# Shaping a minibinder for a nuclear transport factor 2 family protein

The target is a Lactococcus protein of the nuclear transport factor 2 family, or possibly one domain of it: MEDAKKIIILYKDLNDWMVSKQTARLGRLFTEEAYLKHMTGYIQPITEWLEQIDSGEIKYFESTEENVKVLEINNHSAKLLGKNQVKAQVWGSMWSGGLQQIYHFVKINDVWRITGSEASSY

The starting design is a helical minibinder of 93 residues: MSKEERRREMREFVRKFKEEIGPVIGSEELALFIIFMLSLDPEQRERQLKKAKALKNSDPEKFRELLKSMENKSFEEFMRELEEEAERVRREQ

Predicted starting complex, target first:
Amino acid sequence: MEDAKKIIILYKDLNDWMVSKQTARLGRLFTEEAYLKHMTGYIQPITEWLEQIDSGEIKYFESTEENVKVLEINNHSAKLLGKNQVKAQVWGSMWSGGLQQIYHFVKINDVWRITGSEASSY
Amino acid sequence: MSKEERRREMREFVRKFKEEIGPVIGSEELALFIIFMLSLDPEQRERQLKKAKALKNSDPEKFRELLKSMENKSFEEFMRELEEEAERVRREQ
């Protein structure tokens, strides 16, 4: 399978598993020191984000893909832009809107993993 | 602070914040403001909460406008505007 197709599938799995709360599966997609940079500029460690999904502080109800594009890719790293319409509850408050994310990937032992992301609204 | 203590402190802050700020704004603005506040240490959270309350109480329409604009601004721009508006309403008292 072409590497560009692999990271697109990974992005789709990521969003599906956020909605289904498959936090063990989500965790395996990331490197140990991966981060998520929220729209507000908060840089959140993956372990904290996964814990908040498990405990229910963050809930994803829907994530509908509008666009996904591989921005850069080579033999060991990649960058992907994803645009999804998201419906979520953040610490008890509902949020819905366009969520644009840049995902950074590395290829380790022939497996792609996420090293971080930056979010913005669109 | 332990992970459990951090989570408990965050929960308590969010409960207080929603009671004091939540009635004035929509849920989407509140969600973004919560993420922002939780990125700050506890002392900074209390300082920013005081500014938000001052603006909310003195000029709730301007407060609502400011929060609606969060999605279109950098973090630094939002912080600066909140400071300016909180100072403006303090001077007008």

At the outset, the binder's first helix meets the target's acidic Glu48, Glu51 and Glu57 and its loop residue Trp91. The second helix also touches that tryptophan, and lies across the target stretches from His38 to Tyr42 and from Val90 to Ser96.

All structures and binding changes described here are computed predictions, not experimental observations. Each mutant is compared with the parent sequence, meaning the best design so far, and substitutions always refer to the binder.

## The target's Trp91 loop and neighbouring strand

Does K18N do anything to binding at all? Yes, it is predicted to weaken it greatly. In the parent sequence, Lys18 on the first helix hydrogen-bonds to the backbone of target Trp91. The mutant cannot be placed reliably on the target, perhaps because asparagine is too short to reach that loop.

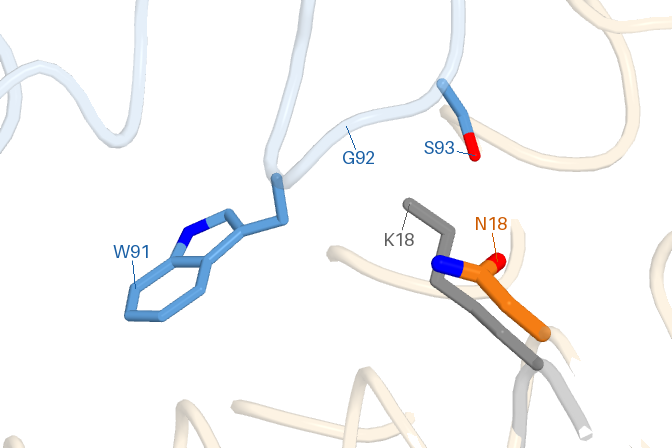
K18N is shown near target Trp91, Gly92 and Ser93, with the old side chain gray, the new one orange and the target residues blue. Each close-up shows one of several predicted models, with close polar atoms joined by dashes; the description keeps to bonds found in a majority of the models.

Would L32H be a step backward for this binder? Yes, predicted binding worsens. Leu32, on the binder's second helix, rests against target Met39 and Trp95. With histidine there, no dependable binding arrangement emerges, which suggests that a polar ring suits this greasy patch poorly.

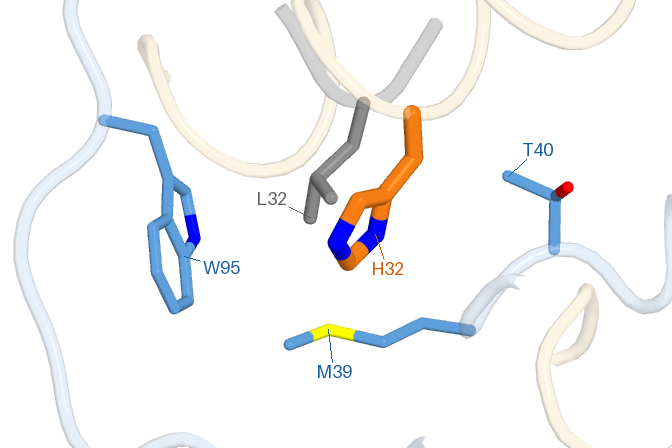
L32H is shown beside target Met39, Thr40 and Trp95.

Is binding preserved in the R6K/E28L mutant? No, it is predicted to be reduced. Binder Arg6 hydrogen-bonds to target Tyr42 and pairs with target Glu48, while binder Glu28 lies against target Trp95 and hydrogen-bonds to the flanking Met94 and Ser96. Leucine has no side-chain hydrogen bonds to offer, but the mutant's placement is uncertain and either substitution could be responsible.

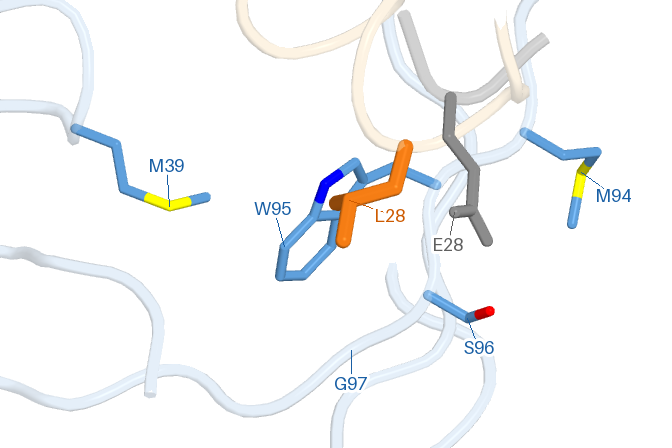
E28L is laid onto the parent's pose near target Met94, Trp95 and Ser96.

## The surface around target Thr40

How should R7K/F36L rank against the parent sequence? Level with it in predicted binding, so neither substitution is kept. The salt bridge from binder Arg7 to target Glu51 and the packing of binder Phe36 against target Thr40 both dwindle to glancing contacts. Binder Ser27 also stops packing against target Met94. These interactions appear to have some slack.

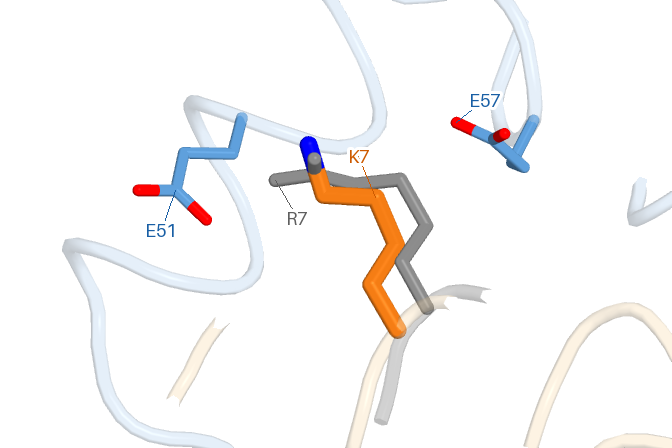
R7K is shown with target Glu51 and Glu57.

What is the effect of I34P/I35H? Unfavourable: modelled binding suffers. Binder Ile34 leans on target Trp91, and binder Ile35 nestles among target His38, Thr40, Tyr42 and Val90. The mutant has no trustworthy docked position. Proline may disturb the second helix and histidine may fit poorly in place of a nonpolar residue, but their effects cannot be separated.

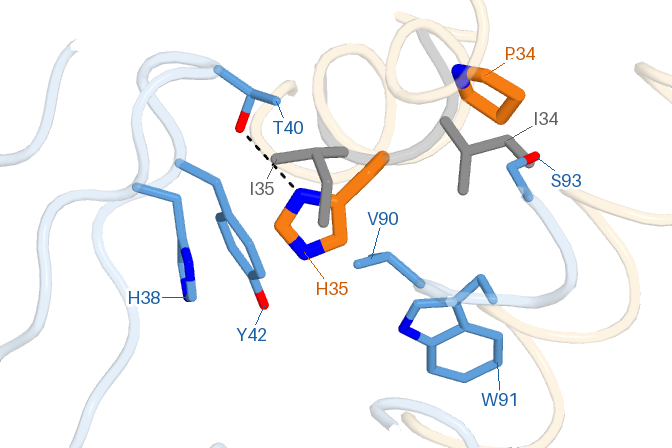
I34P/I35H is shown among target His38, Thr40, Tyr42, Val90 and Trp91.

## The edge by target Trp95 and Ser121

Does E71K make any difference to binding? Yes, it is predicted to strengthen it, and this mutant becomes the parent sequence. Glu71, on the binder's fourth helix, only grazes target Trp95 and Ser121, and lysine grazes just the serine. Binder Arg6 meanwhile loses its hydrogen bond to target Tyr42. The contacts do not explain the gain.

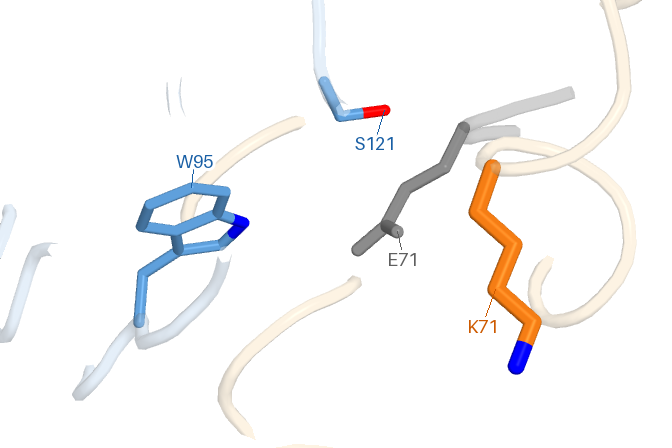
E71K is shown near target Trp95 and Ser121.

Would E28N/K71S set the binder back? No, it is a predicted step forward, and both substitutions are kept. Binder Asn28 still meets target Trp95 and the Ser96 backbone, though the bonds to the target's Ser96 side chain and Met94 backbone are absent here. Binder Ser71 only brushes target Met39 and Ser121.

Elsewhere, binder Ala31 gains packing against target Trp95, and binder Arg7 loses its salt bridge to target Glu51. A closer fit around the tryptophan may help, but neither substitution can be credited alone.

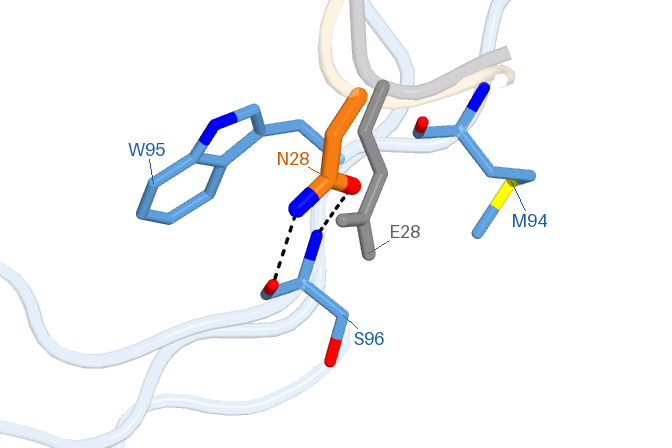
E28N is shown against target Met94, Trp95 and Ser96.

## The surface spanning target Tyr42 and Trp91

Does binding hold up in the I35M/L38R mutant? No, it is predicted to fall sharply. Binder Met35 keeps the isoleucine's partners except target Tyr42. Binder Arg38 trades leucine's packing against target Trp91 for hydrogen bonds to target His38 and Gln52.

Binder Phe75 gains a backbone hydrogen bond with target Thr40, but binder Ala31 and Leu32 lose their packing against target Val90 and Thr40, respectively. The new polar bonds seem a poor exchange for the packing lost.

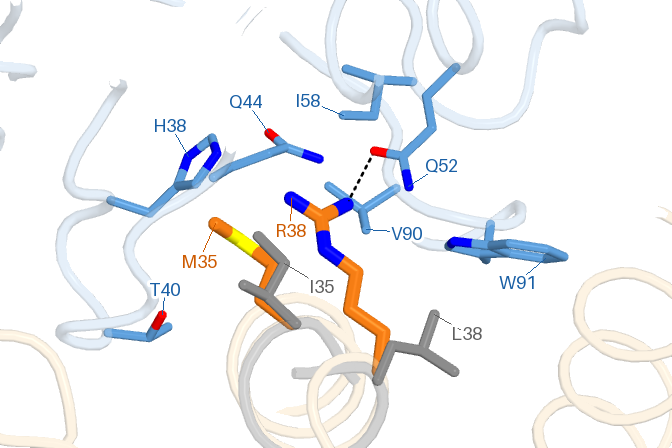
I35M/L38R is shown with target His38, Thr40, Gln52, Val90 and Trp91.

Where does M10F/I35M rank against the parent sequence? Above it in predicted binding, so both substitutions are carried forward. Phe10, on the binder's first helix, meets target Trp91 as methionine did, but with an aromatic face. Binder Met35 holds on to target His38 and Thr40 while giving up target Tyr42 and Val90.

Binder Arg7 now also rests against target Trp91, and binder Leu38 against target Tyr42. Fuller packing around these rings may explain the gain, though neither substitution is tested alone.

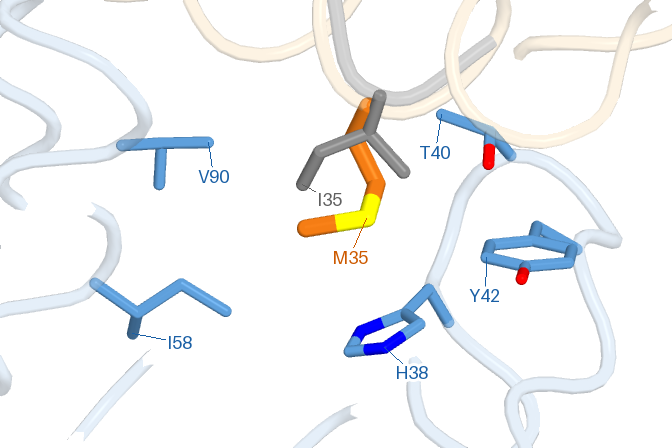
I35M is shown among target His38, Thr40, Tyr42, Ile58 and Val90.

How does L38R/S39G affect binding? Unfavourably: predicted binding declines. Binder Arg38 stays against target Tyr42 and forms a salt bridge with target Glu48, but leaves target Trp91. Binder Gly39 retains little of serine's contact with the tyrosine. Binder Arg7 and Met35 gain contacts with target Glu57 and Tyr42, respectively, yet these apparently cannot offset a charge beside the rings, a more flexible helix, or both.

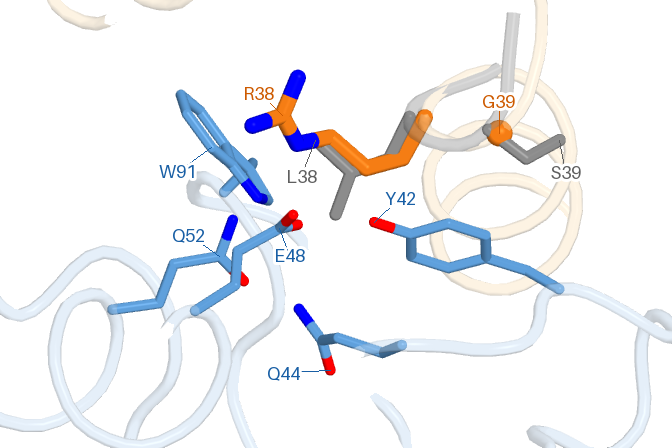
L38R/S39G is shown near target Tyr42, Glu48 and Trp91.

Does M70L do anything to binding? Not really: it is predicted to be neutral, and is not kept. Neither methionine nor leucine makes lasting contact with the target from this position on the binder's fourth helix, which probably explains the indifference.

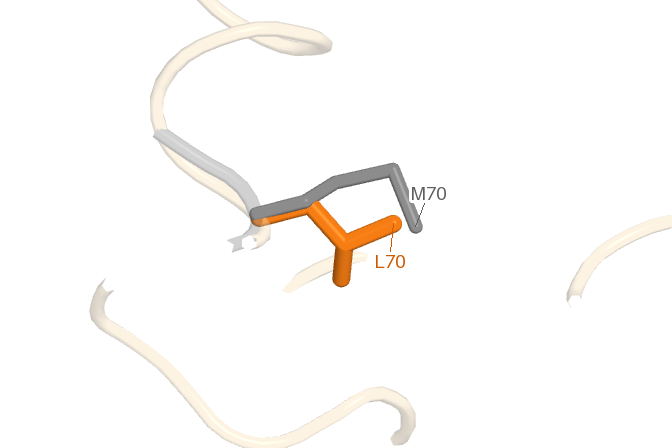
M70L is shown with no target residue close enough to draw.

Would L38R/M70L be a step backward? Yes, predicted binding becomes far worse. Binder Arg38 touches target Trp91 but loses target Tyr42, while binder Leu70 still has no steady partner on the target. Binder Arg7 gains packing and a salt bridge with target Glu57, and binder Lys3 stops packing against target Glu51. Since M70L alone is neutral, the arginine is the likely cause.

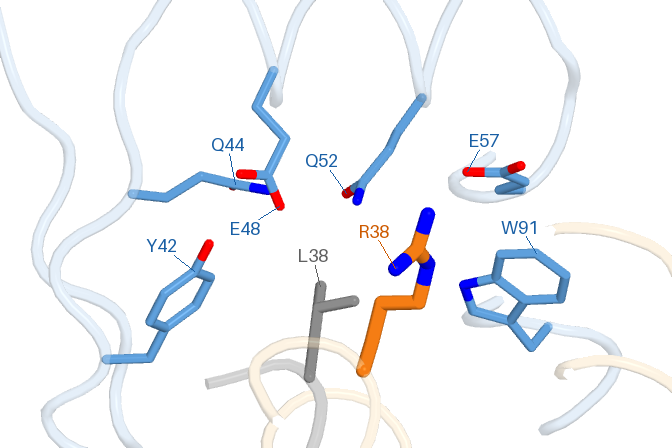
L38R is shown with target Tyr42, Glu48, Glu57 and Trp91.

## The target's loops and acidic patch

Is binding preserved with R7K/K18E? No, it is predicted to be greatly reduced, and the mutant finds no convincing position on the target. In the parent sequence, Arg7 lies against target Trp91 and Lys18 now hydrogen-bonds to the backbone of target Gly92. Glutamate reverses lysine's charge and cannot donate that bond. K18E is the stronger suspect, since an earlier mutant tolerates R7K, albeit in a different setting.

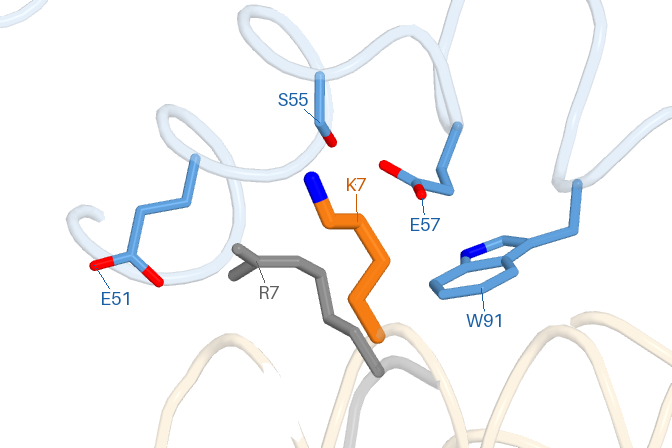
R7K is laid onto the parent's pose near target Glu51, Ser55, Glu57 and Trp91.

How should F36Y rank against the parent sequence? About level in computed binding, so phenylalanine stays. Either ring at binder position 36 sits against target Thr40, and the added hydroxyl appears to bring neither benefit nor cost.

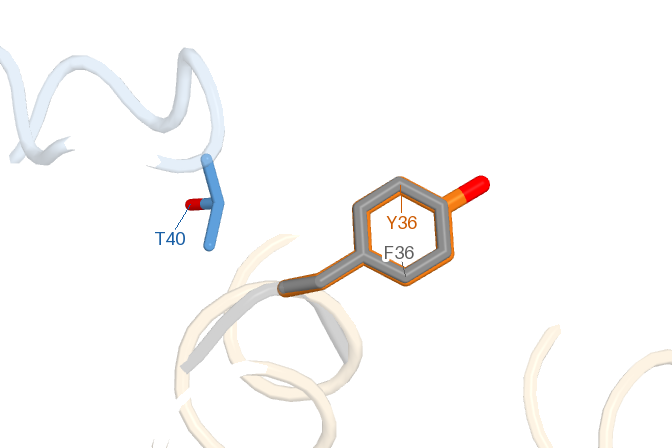
F36Y is shown beside target Thr40.

What is the effect of L38R on its own? Strongly unfavourable: predicted binding suffers badly. Binder Arg38 keeps contact with target Tyr42 and Trp91 and adds a salt bridge to target Glu48, while binder Lys3 loses its packing against target Glu51. Those contacts hardly explain so large a drop. A plausible reason, consistent with every mutant carrying this arginine, is the cost of pulling a bulky charged group out of water into a space that suits leucine.

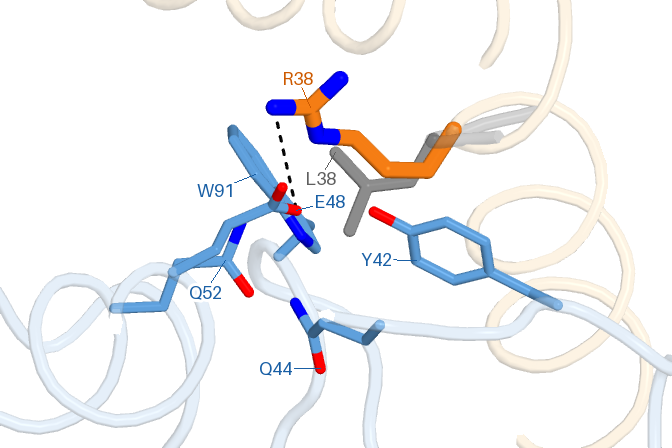
L38R is shown among target Tyr42, Gln44, Glu48, Gln52 and Trp91.

Does K18T/N28D change binding at all? Yes, it is predicted to weaken it severely. Binder Thr18 loses lysine's hold on target Gly92. Binder Asp28 keeps its contacts with target Trp95 and Ser96 but lacks the backbone bond to target Met94, which Asn28 makes in the current parent sequence. Binder Arg7 gains a salt bridge to target Glu57. The result fits the other losses of binder Lys18, though the aspartate may contribute.

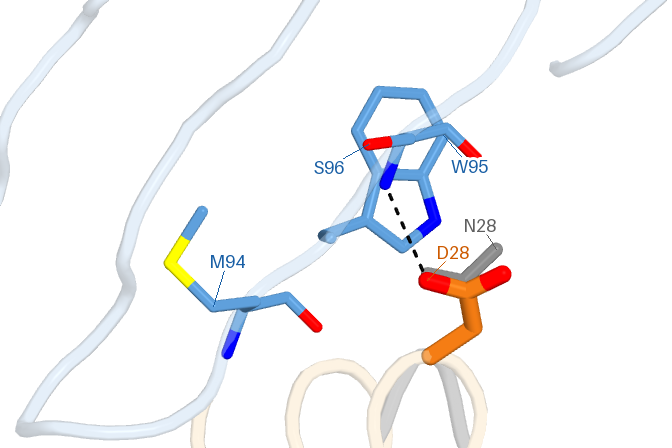
N28D is shown against target Met94, Trp95 and Ser96.

Would F10L/R11K be a step backward? Yes, modelled binding worsens. Binder Leu10 still touches target Trp91, and binder Lys11 keeps the salt bridge to target Glu57 while also reaching the tryptophan. Binder Arg6 gains a salt bridge to target Glu48, and binder Met35 gains packing against target Tyr42.

However, binder Arg7 comes away from target Trp91 and binder Leu38 from target Tyr42. These contacts arrived with M10F/I35M, hinting that phenylalanine supports them, although R11K may share the blame.

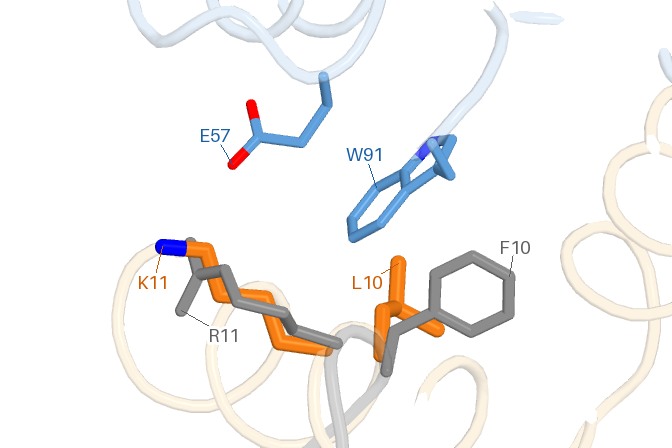
F10L/R11K is shown with target Glu57 and Trp91.

## The interface as a whole

The best design carries M10F/E28N/I35M/E71S and is predicted to bind far better than the starting design, with a confidently modelled interface.

Its sequence is: MSKEERRREFREFVRKFKEEIGPVIGSNELALFIMFMLSLDPEQRERQLKKAKALKNSDPEKFRELLKSMSNKSFEEFMRELEEEAERVRREQ

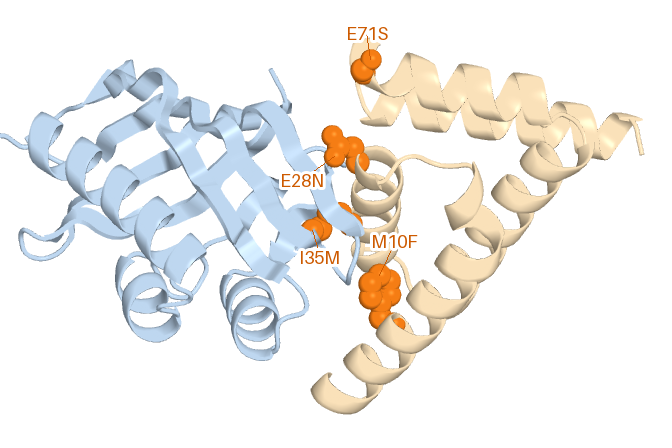
The final complex shows the target in pale blue and the binder in pale orange, with side chains that differ from the start as orange spheres.

What does this target want from a binder? The predictions favour largely nonpolar packing around target Trp91, supplied by binder Phe10, Ile34 and Leu38 with Arg7 alongside. Binder Leu38 also covers target Tyr42. They favour a long hydrogen-bond donor, lysine, at binder position 18 to reach the backbone of the tryptophan's loop.

Along the second helix, the favoured design sets nonpolar Ala31 and Leu32 against target Trp95, and Met35 against target His38 and Thr40. Its polar, uncharged Asn28 bonds to the backbone of target Met94 and Ser96. The support for binder Phe10, Asn28, Met35 and Ser71 comes from paired substitutions, although replacing Glu71 with lysine helps by itself. Binder Lys3 and Arg11 complement target Glu51 and Glu57, while binder positions 36 and 70 tolerate the similar side chains tried.

The predictions argue against arginine at binder position 38, histidine at 32, and shortening Lys18 or reversing its charge. They also disfavour I34P/I35H, R6K/E28L and F10L/R11K as pairs. Above all, they favour preserving the packing around the target's aromatic rings over adding a salt bridge at its expense.